# Reshaping an antibody against a PCYCGC motif protein

The target is a PCYCGC motif-containing (lipo)protein from Chloroflexota.

Target sequence: MPAEVQAAGARTQEAYRFAVANRAAAEQVPCYCGCVGLGHVSSYDCYVSEAQADGTLVFDFHAVNCTVCVDITQDQMWLLDGGTSPELIRAYMERHYAAFGPPTPLTAGAAGEMPAMSEH

Starting antibody Fv, numbered sequentially along each chain: VH: EVQLQQSGVELVRAGSSVKMSCKASGYTFTTYTVNWVKQRPGQGLEWIGYNLPYNGYTTYNEKFKGKTTLTVDKSSNTAYMQLRSLTSEDSAVYFCARPSDESPPLRFAYWGQGTTLTVSS VL: DIQMTQIPSSLSASLGDRVSISCRASQDISKFLNWYQQKPDGTIKLLIYFANRLQSGVPSRFSGSGSGTDYSLTISNLEQEDIATYFCQQDSSDPLTFGGGTKLEIK

The predicted pose of the binder on its target:
Amino acid sequence: MPAEVQAAGARTQEAYRFAVANRAAAEQVPCYCGCVGLGHVSSYDCYVSEAQADGTLVFDFHAVNCTVCVDITQDQMWLLDGGTSPELIRAYMERHYAAFGPPTPLTAGAAGEMPAMSEH
Amino acid sequence: EVQLQQSGVELVRAGSSVKMSCKASGYTFTTYTVNWVKQRPGQGLEWIGYNLPYNGYTTYNEKFKGKTTLTVDKSSNTAYMQLRSLTSEDSAVYFCARPSDESPPLRFAYWGQGTTLTVSS
Amino acid sequence: DIQMTQIPSSLSASLGDRVSISCRASQDISKFLNWYQQKPDGTIKLLIYFANRLQSGVPSRFSGSGSGTDYSLTISNLEQEDIATYFCQQDSSDPLTFGGGTKLEIK
Repeated sequence: MPAEVQAAGARTQEAYRFAVANRAAAEQVPCYCGCVGLGHVSSYDCYVSEAQADGTLVFDFHAVNCTVCVDITQDQMWLLDGGTSPELIRAYMERHYAAFGPPTPLTAGAAGEMPAMSEH
Repeated sequence: EVQLQQSGVELVRAGSSVKMSCKASGYTFTTYTVNWVKQRPGQGLEWIGYNLPYNGYTTYNEKFKGKTTLTVDKSSNTAYMQLRSLTSEDSAVYFCARPSDESPPLRFAYWGQGTTLTVSS
Repeated sequence: DIQMTQIPSSLSASLGDRVSISCRASQDISKFLNWYQQKPDGTIKLLIYFANRLQSGVPSRFSGSGSGTDYSLTISNLEQEDIATYFCQQDSSDPLTFGGGTKLEIK
């Protein structure tokens, strides 16, 4: 783990370890912290900016200072431990985090069709 | 420690409006929703909606749209609920509540003491 | 809206008894179910979340179980302080909805 991540609190370090080890799961969950403006597509992008061909990871330090990002990942880990399906996890995230800002897009091919979002 | 301190007992006339408060302390007010819950005498609890002080975003139970307005004052760490066009159906105890700061946060871990509203004819 | 049906509406038991309260959802809520205690003075406290997880500071004589649409709260070794009304609540979808409550009295 890079020094920036090691200097973060335990919750943040745990979230980084999860994202690195569970890319597919992290890519199934949007982020709501406004990072769509940074080009992020999913929660994964808050932790890893590049996965190189030789397996080297270039970390993204956005999550070091993003409480929403870490909370989303912590909630996902908790819900996965409880056996919650990816569909229900996404519904949970929308209910809890949509008020913070728009989700990162998870699907590139469905312009104008979004997952069901609460009107707030 | 997290505290939600609600305003006192309200006795108001039918047809008028009332605005009650929920003053928060012991946490960063902007990062958690303030939820409102109605309890009529001898009845269960009904979720009214929430406000997120971070950006003022509100969500209402459809049943309470038009009856209620949820607002916040970030400078005083206070959430408000206004009820309009009061009838006897609005006589109830009203609670404010905040989600847990631990995963999963959906549960209401912190509750105000309640504000009793009595609507007289 | 998800309807929460809570049974019984009232319950009378003796100190030291074990009691169970049933809560049924009109659709699958996937363990997104919480239990609250309302004391006679009106104060409300979270007991159980995610169907079977004990909130910090709650005595272990409280337990929750269930999945899908059917859930229960069990209180073993009843104590005088357990005189209260108990509510289940689903947080699977908006609007959040509560059961009708169960008033517990000690003989």

All structures and effects on binding described here are computed estimates, untested by experiment.

## The heavy-chain loops near target His96 and Ala99

The first mutant makes three heavy-chain swaps: leucine 52 to isoleucine, tyrosine 57 to lysine and proline 105 to alanine. Leu52 rests against target Ala99 and Phe100, Tyr57 against Ala99, and Pro105 grazes target Tyr92. By the model, this mutant is less likely to bind, so the starting design remains the template, the best design so far. No reliable bound structure emerges to single out a swap.

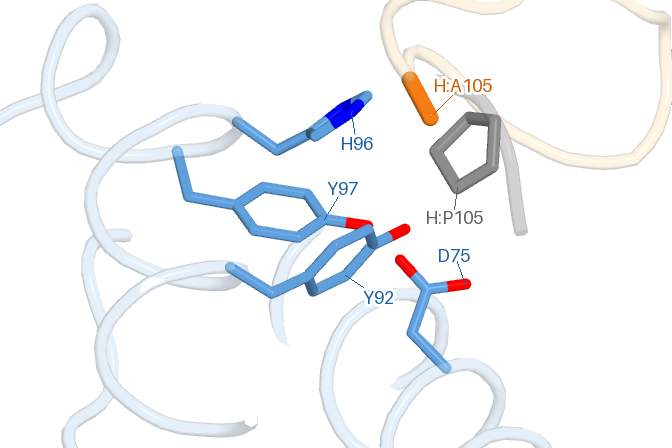
Heavy proline 105 to alanine, overlaid on the template's pose, with the old side chain gray, the new one orange and target Asp75, Tyr92, His96 and Tyr97 blue. Each close-up shows one of several predicted models, with close polar atoms joined by dashes; the discussion ignores those that don't recur across predictions.

Next, heavy tyrosine 57 goes to leucine and heavy leucine 106 to lysine. The old residues touch target Ala99 and His96, respectively. Predicted binding becomes far less likely. The model cannot place the antibody with confidence, but losing a ring and charging a nonpolar contact could both spoil packing.

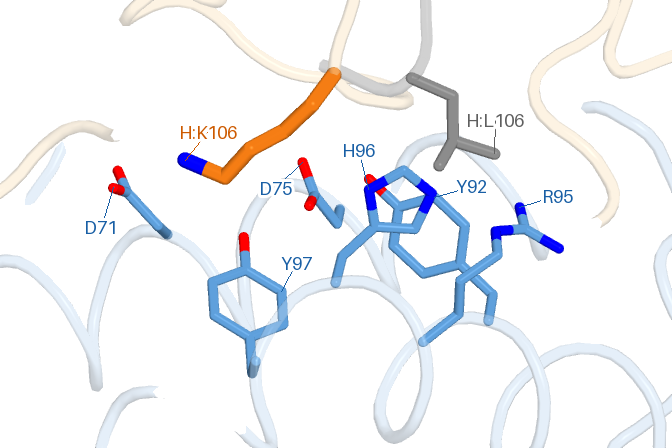
Heavy leucine 106 to lysine, with target Tyr92, Arg95 and His96.

Another mutant pairs heavy threonine 59 to glutamine with heavy leucine 106 to glutamate. Thr59 has no lasting contact, while Leu106 lies against target His96. The model finds the pair less likely to bind and gives no dependable pose. Mutants with either charge at 106 have now lost ground, suggesting a nonpolar preference, though neither swap comes alone.

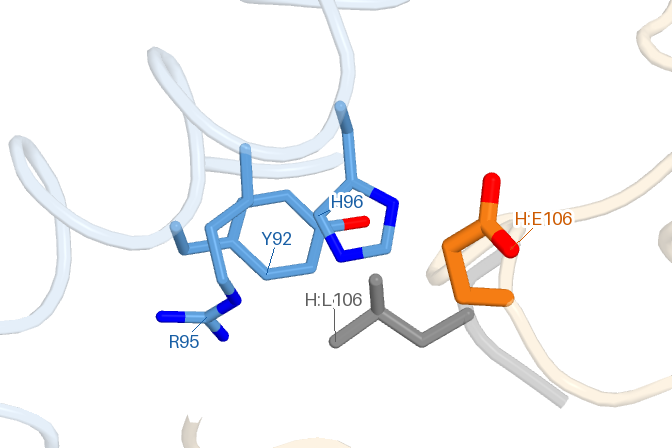
Heavy leucine 106 to glutamate, with target Tyr92, Arg95 and His96.

Within CDR-H3, the third heavy-chain binding loop, glutamate 102 changes to aspartate and proline 105 to serine. Glu102 has no steady partner, and Pro105 only brushes target Tyr92. This mutant is more likely to bind, by the model, and becomes the template.

The antibody shifts: heavy Ser105 meets target His96, and heavy Asp102 skims target Arg11, Asp71 and Asp75. Heavy Pro104 leaves target Trp78 and gains Tyr97 and Phe100. Proline restricts the backbone, so removing one may help the loop resettle, although the shorter acid could also contribute.

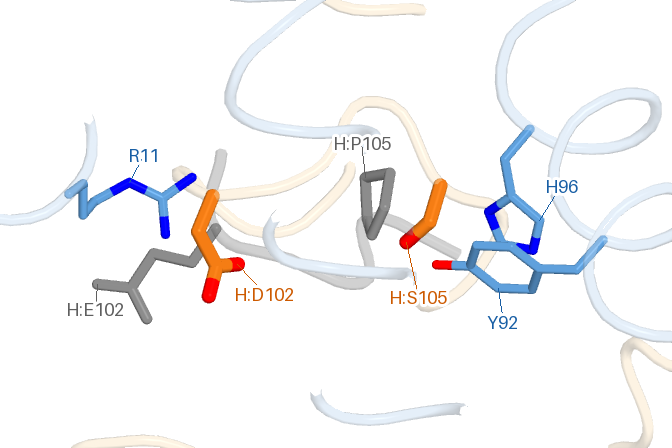
Heavy proline 105 to serine and glutamate 102 to aspartate, with the old binder overlaid on the new pose beside target Arg11, Tyr92 and His96.

Heavy aspartate 102 to arginine then accompanies light phenylalanine 32 to isoleucine. Asp102 lightly touches target Arg11, Asp71 and Asp75, and Phe32 presses on target Leu79 and Tyr92. The modeled chance of binding falls sharply, and no trustworthy pose remains. Arginine's bulk, its charge near target Arg11 or the missing aromatic ring could be responsible.

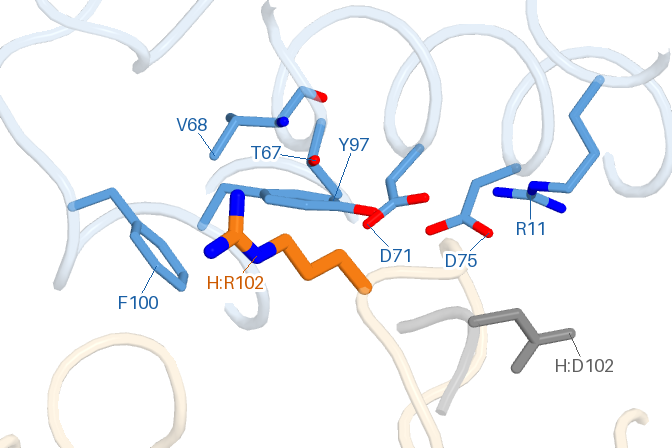
Heavy aspartate 102 to arginine, overlaid on the template's pose near target Arg11, Asp71 and Asp75.

Three swaps follow: heavy threonine 33 to leucine, heavy tyrosine 54 to leucine and light aspartate 91 to glutamate. Neither heavy residue has a steady contact, while Asp91 forms a backbone hydrogen bond with target Arg95. The model rates binding more likely, and all three enter the template.

Light Glu91 keeps that bond and adds one to target His96, plausibly because its side chain reaches one carbon farther. Heavy Leu33 just reaches target Ala99, and heavy Leu54 stays unengaged. Heavy Tyr57 gains target Ala98 as heavy Tyr50 loses Ala99. The added bond may explain the gain, but it is not tested alone.

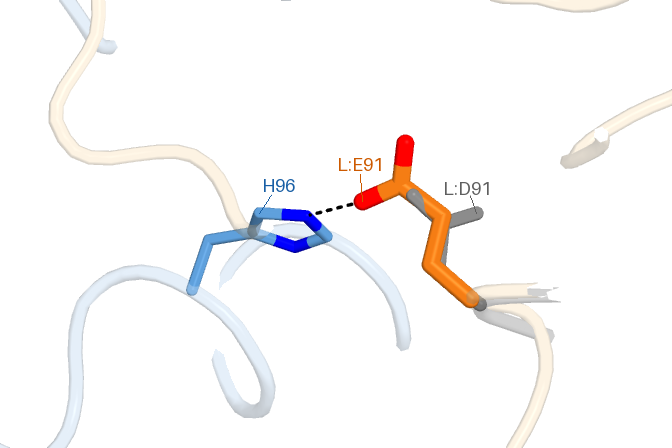
Light aspartate 91 to glutamate, with target His96.

## The surface around target Trp78

The next mutant changes heavy tyrosine 57 to tryptophan and heavy serine 103 to valine. Tyr57 covers target Ala98 and Ala99, and Ser103 hydrogen-bonds to target Asp75. Binding is less likely in the model, so the template stands. Trp57 touches only Ala99, while Val103 leans on target Trp78. Valine has no hydroxyl, and its packing may not repay the lost bond.

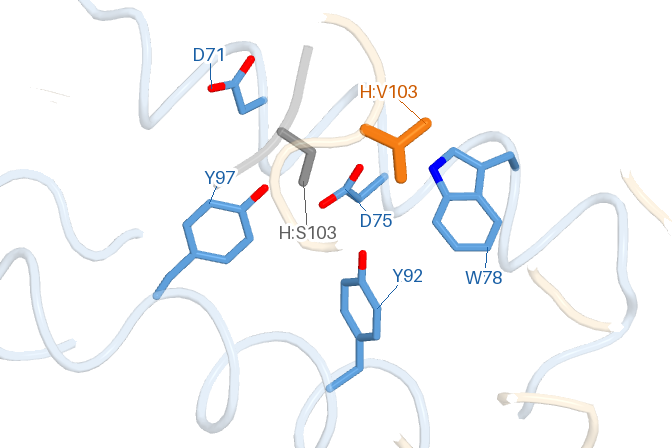
Heavy serine 103 to valine, with target Asp75, Trp78 and Tyr92.

On the light chain, lysine 31 goes to tyrosine and phenylalanine 50 to tyrosine. Lys31 hydrogen-bonds to the backbone of target Gly82, and Phe50 sits against target Trp78, Leu79 and Gly82. The result is far less likely to bind, by the model. Tyr31 finds no stable partner, while Tyr50 retains Trp78 and Leu79 and hydrogen-bonds to target Thr84. These modest changes do not readily explain so large a drop.

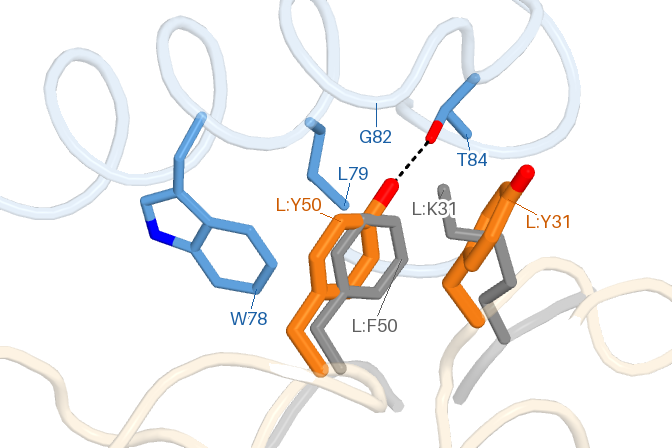
Light phenylalanine 50 to tyrosine and lysine 31 to tyrosine, with target Trp78, Leu79, Gly82 and Thr84.

Heavy arginine 107 to leucine comes with light phenylalanine 32 to tyrosine and light tyrosine 49 to aspartate. Arg107 grazes target Trp78 and Tyr92, Phe32 contacts target Leu79 and Tyr92, and the framework residue Tyr49 rests on Trp78. The model judges binding much less likely and leaves the pose uncertain. Adding a hydroxyl and an acid against this largely nonpolar patch may be costly, since both prefer water.

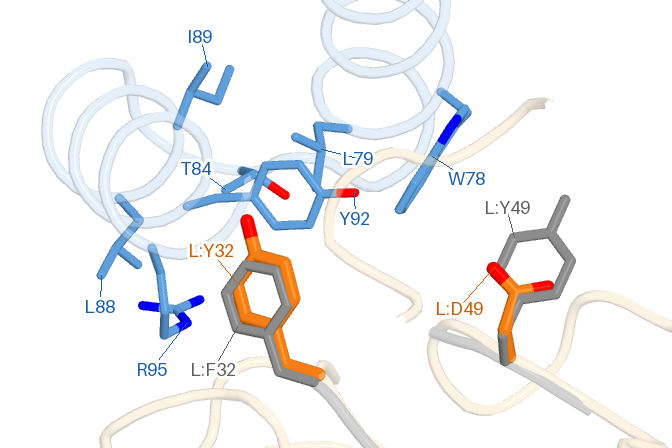
Light phenylalanine 32 to tyrosine and tyrosine 49 to aspartate, overlaid on the template's pose near target Trp78, Leu79 and Tyr92.

## CDR-H2 and the light-chain contacts

Here heavy leucine 52 changes to tyrosine, light phenylalanine 32 to tyrosine and light serine 92 to asparagine. Leu52 touches target Ala99 and Phe100, Phe32 touches target Leu79 and Tyr92, and Ser92 has a backbone hydrogen bond with target Arg95. This combination is predicted to be far less likely to bind. It has no convincing pose, but either tyrosine could crowd a snug contact.

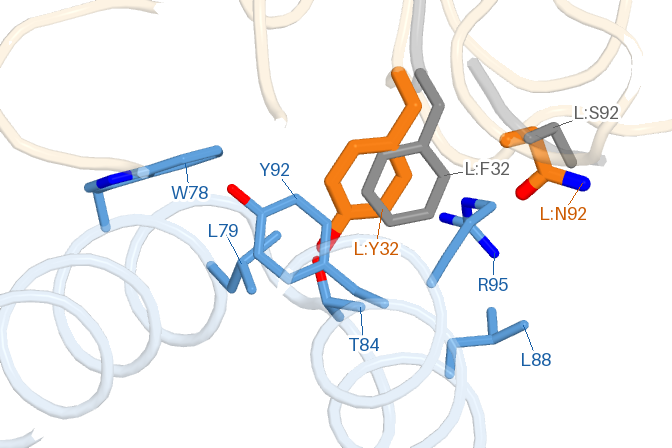
Light phenylalanine 32 to tyrosine and serine 92 to asparagine, overlaid on the template's pose near target Leu79, Tyr92 and Arg95.

The following mutant takes heavy asparagine 55 to glutamine, heavy leucine 106 to tyrosine and light tyrosine 49 to phenylalanine. Asn55 hydrogen-bonds to the backbone of target Ala99, Leu106 holds target His96 through packing and a backbone bond, and Tyr49 meets target Trp78. Modeled binding becomes far less likely, with no reliable placement. Glutamine may overshoot its partner, or the ring at 106 may be too large.

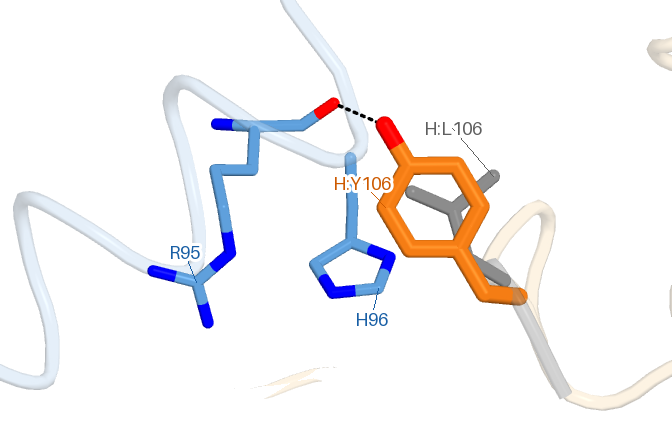
Heavy leucine 106 to tyrosine, with target Arg95 and His96.

Heavy leucine 52 to glutamate is paired with light glutamate 91 to aspartate. Leu52 lies against target Ala99 and Phe100, and Glu91 bonds to target Arg95 and His96. By the model, the mutant is much less likely to bind. Its contacts cannot be assigned, but a charge probably suits Ala99 and Phe100 poorly, and aspartate at 91 previously lacked the His96 bond.

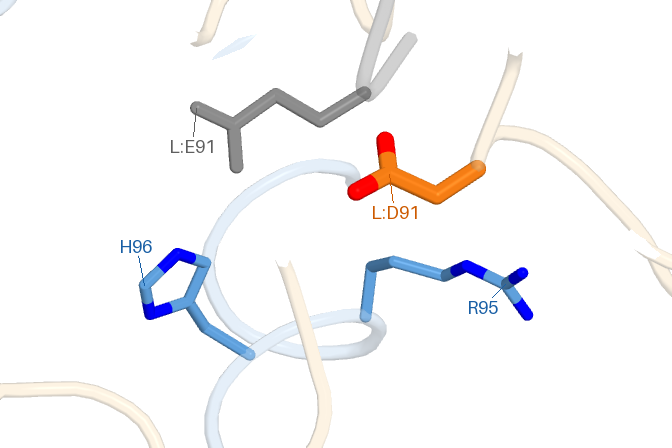
Light glutamate 91 to aspartate, with target Arg95 and His96.

Next come heavy leucine 52 to glycine and light phenylalanine 50 to glycine. Leu52 covers target Ala99 and Phe100, and Phe50 covers target Trp78, Leu79 and Gly82. The predicted likelihood of binding drops steeply, and no clear pose appears. Glycine has no side chain, so the swaps probably strip packing from two separate patches.

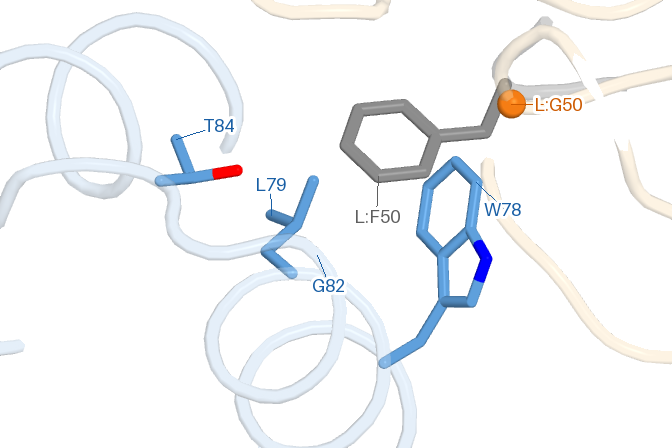
Light phenylalanine 50 to glycine, with target Trp78, Leu79, Gly82 and Thr84.

Two light-chain residues that touch target Trp78 change together: tyrosine 49 to phenylalanine and arginine 53 to leucine. The model finds this mutant about as likely to bind as the template, which is retained. Both new residues still contact Trp78, suggesting that packing matters more here than the hydroxyl or charge. Light Lys31 loses its bond to target Gly82 without evident cost.

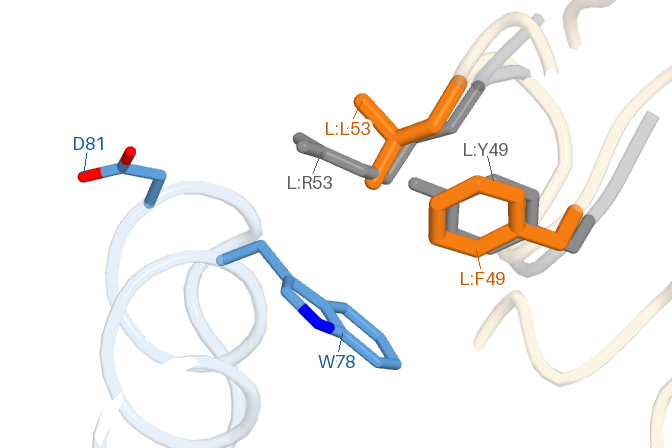
Light arginine 53 to leucine and tyrosine 49 to phenylalanine, with target Trp78 and Asp81.

Heavy leucine 52 to proline joins light lysine 31 to tyrosine. Leu52 contacts target Ala99 and Phe100, while Lys31 bonds to the backbone of target Gly82. Binding is far less likely, according to the model.

Pro52 makes no steady contact, and heavy Tyr57 loses target Ala98 and Ala99. Light Tyr31 reaches target Leu88, light Phe32 trades target Leu79 for Arg95, and heavy Arg107 and light Phe50 engage target Tyr92. These gains apparently cannot offset the packing lost by CDR-H2.

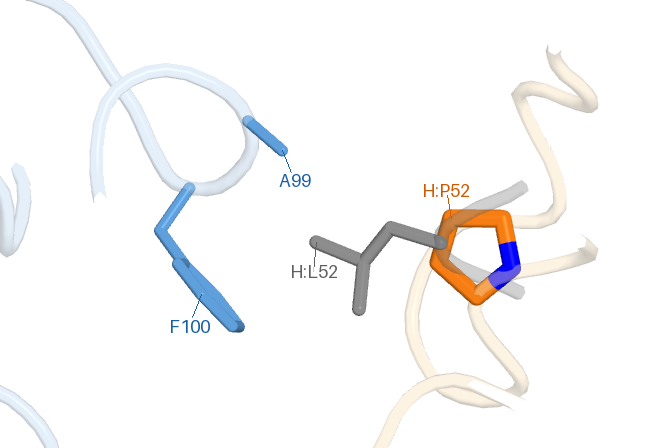
Heavy leucine 52 to proline, with target Ala99 and Phe100.

## CDR-H3 beside target Asp75

In the heavy chain, proline 99 changes to glycine and serine 103 to aspartate. Pro99 has no lasting target contact, and Ser103 hydrogen-bonds to target Asp75. The model makes this mutant more likely to bind, and it becomes the template.

Asp103 sits close to the like charge of Asp75, but hydrogen-bonds to target Tyr92 and His96 and packs against the latter. Heavy Arg107 forms a salt bridge with Asp75, perhaps easing the repulsion. Light Phe32 gains target Leu88 and Ala91. Heavy Tyr57 lets go of target Ala98, and hydrogen bonds from heavy Asp102 to target Arg11 and light Lys31 to target Gly82 disappear. Glycine may permit this rearrangement, so neither swap earns sole credit.

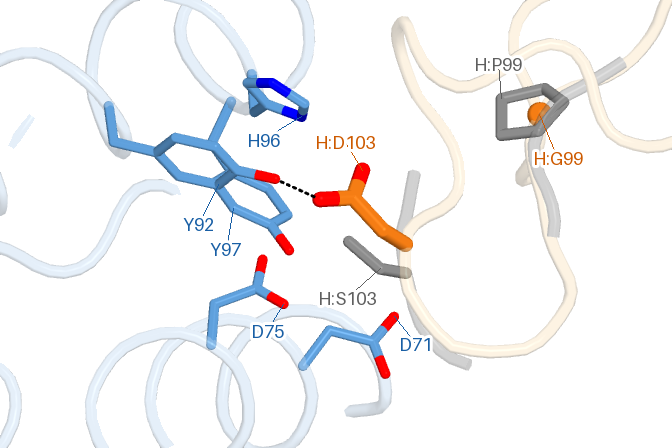
Heavy serine 103 to aspartate and proline 99 to glycine, with target Asp75, Tyr92 and His96.

## The whole interface

This last template is the best design overall, far more likely to bind than the start, by the model. It carries heavy Leu33, Leu54, Gly99, Asp102, Asp103 and Ser105, plus light Glu91.

Final sequence: VH: EVQLQQSGVELVRAGSSVKMSCKASGYTFTTYLVNWVKQRPGQGLEWIGYNLPLNGYTTYNEKFKGKTTLTVDKSSNTAYMQLRSLTSEDSAVYFCARGSDDDPSLRFAYWGQGTTLTVSS VL: DIQMTQIPSSLSASLGDRVSISCRASQDISKFLNWYQQKPDGTIKLLIYFANRLQSGVPSRFSGSGSGTDYSLTISNLEQEDIATYFCQQESSDPLTFGGGTKLEIK

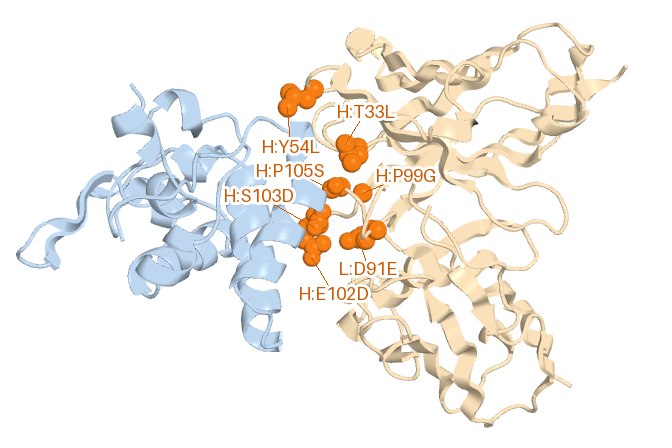
The final complex, with the target pale blue, the binder pale orange and side chains that differ from the start as orange spheres.

The predictions favor a polar center flanked by nonpolar packing. Heavy Asp103 and Ser105 and light Glu91 hydrogen-bond with target His96, while heavy Pro104 rests on target Tyr97 and Phe100. Salt bridges join heavy Arg107 to target Asp75 and light Asp94 to target Arg95.

Around this center, the model prefers leucine at heavy 52 and 106, asparagine and tyrosine at heavy 55 and 57 beside target Ala99, and phenylalanine at light 32 and 50. Light 49 and 53 appear to tolerate change if they still cover target Trp78.

Because every mutant combines swaps, the cautions are inferences. The predictions disfavor replacing heavy Leu52, putting a charge or large ring at heavy 106, making heavy 103 nonpolar, placing tyrosine at light 31, and adding polar groups to the light chain's aromatic patch or removing its rings.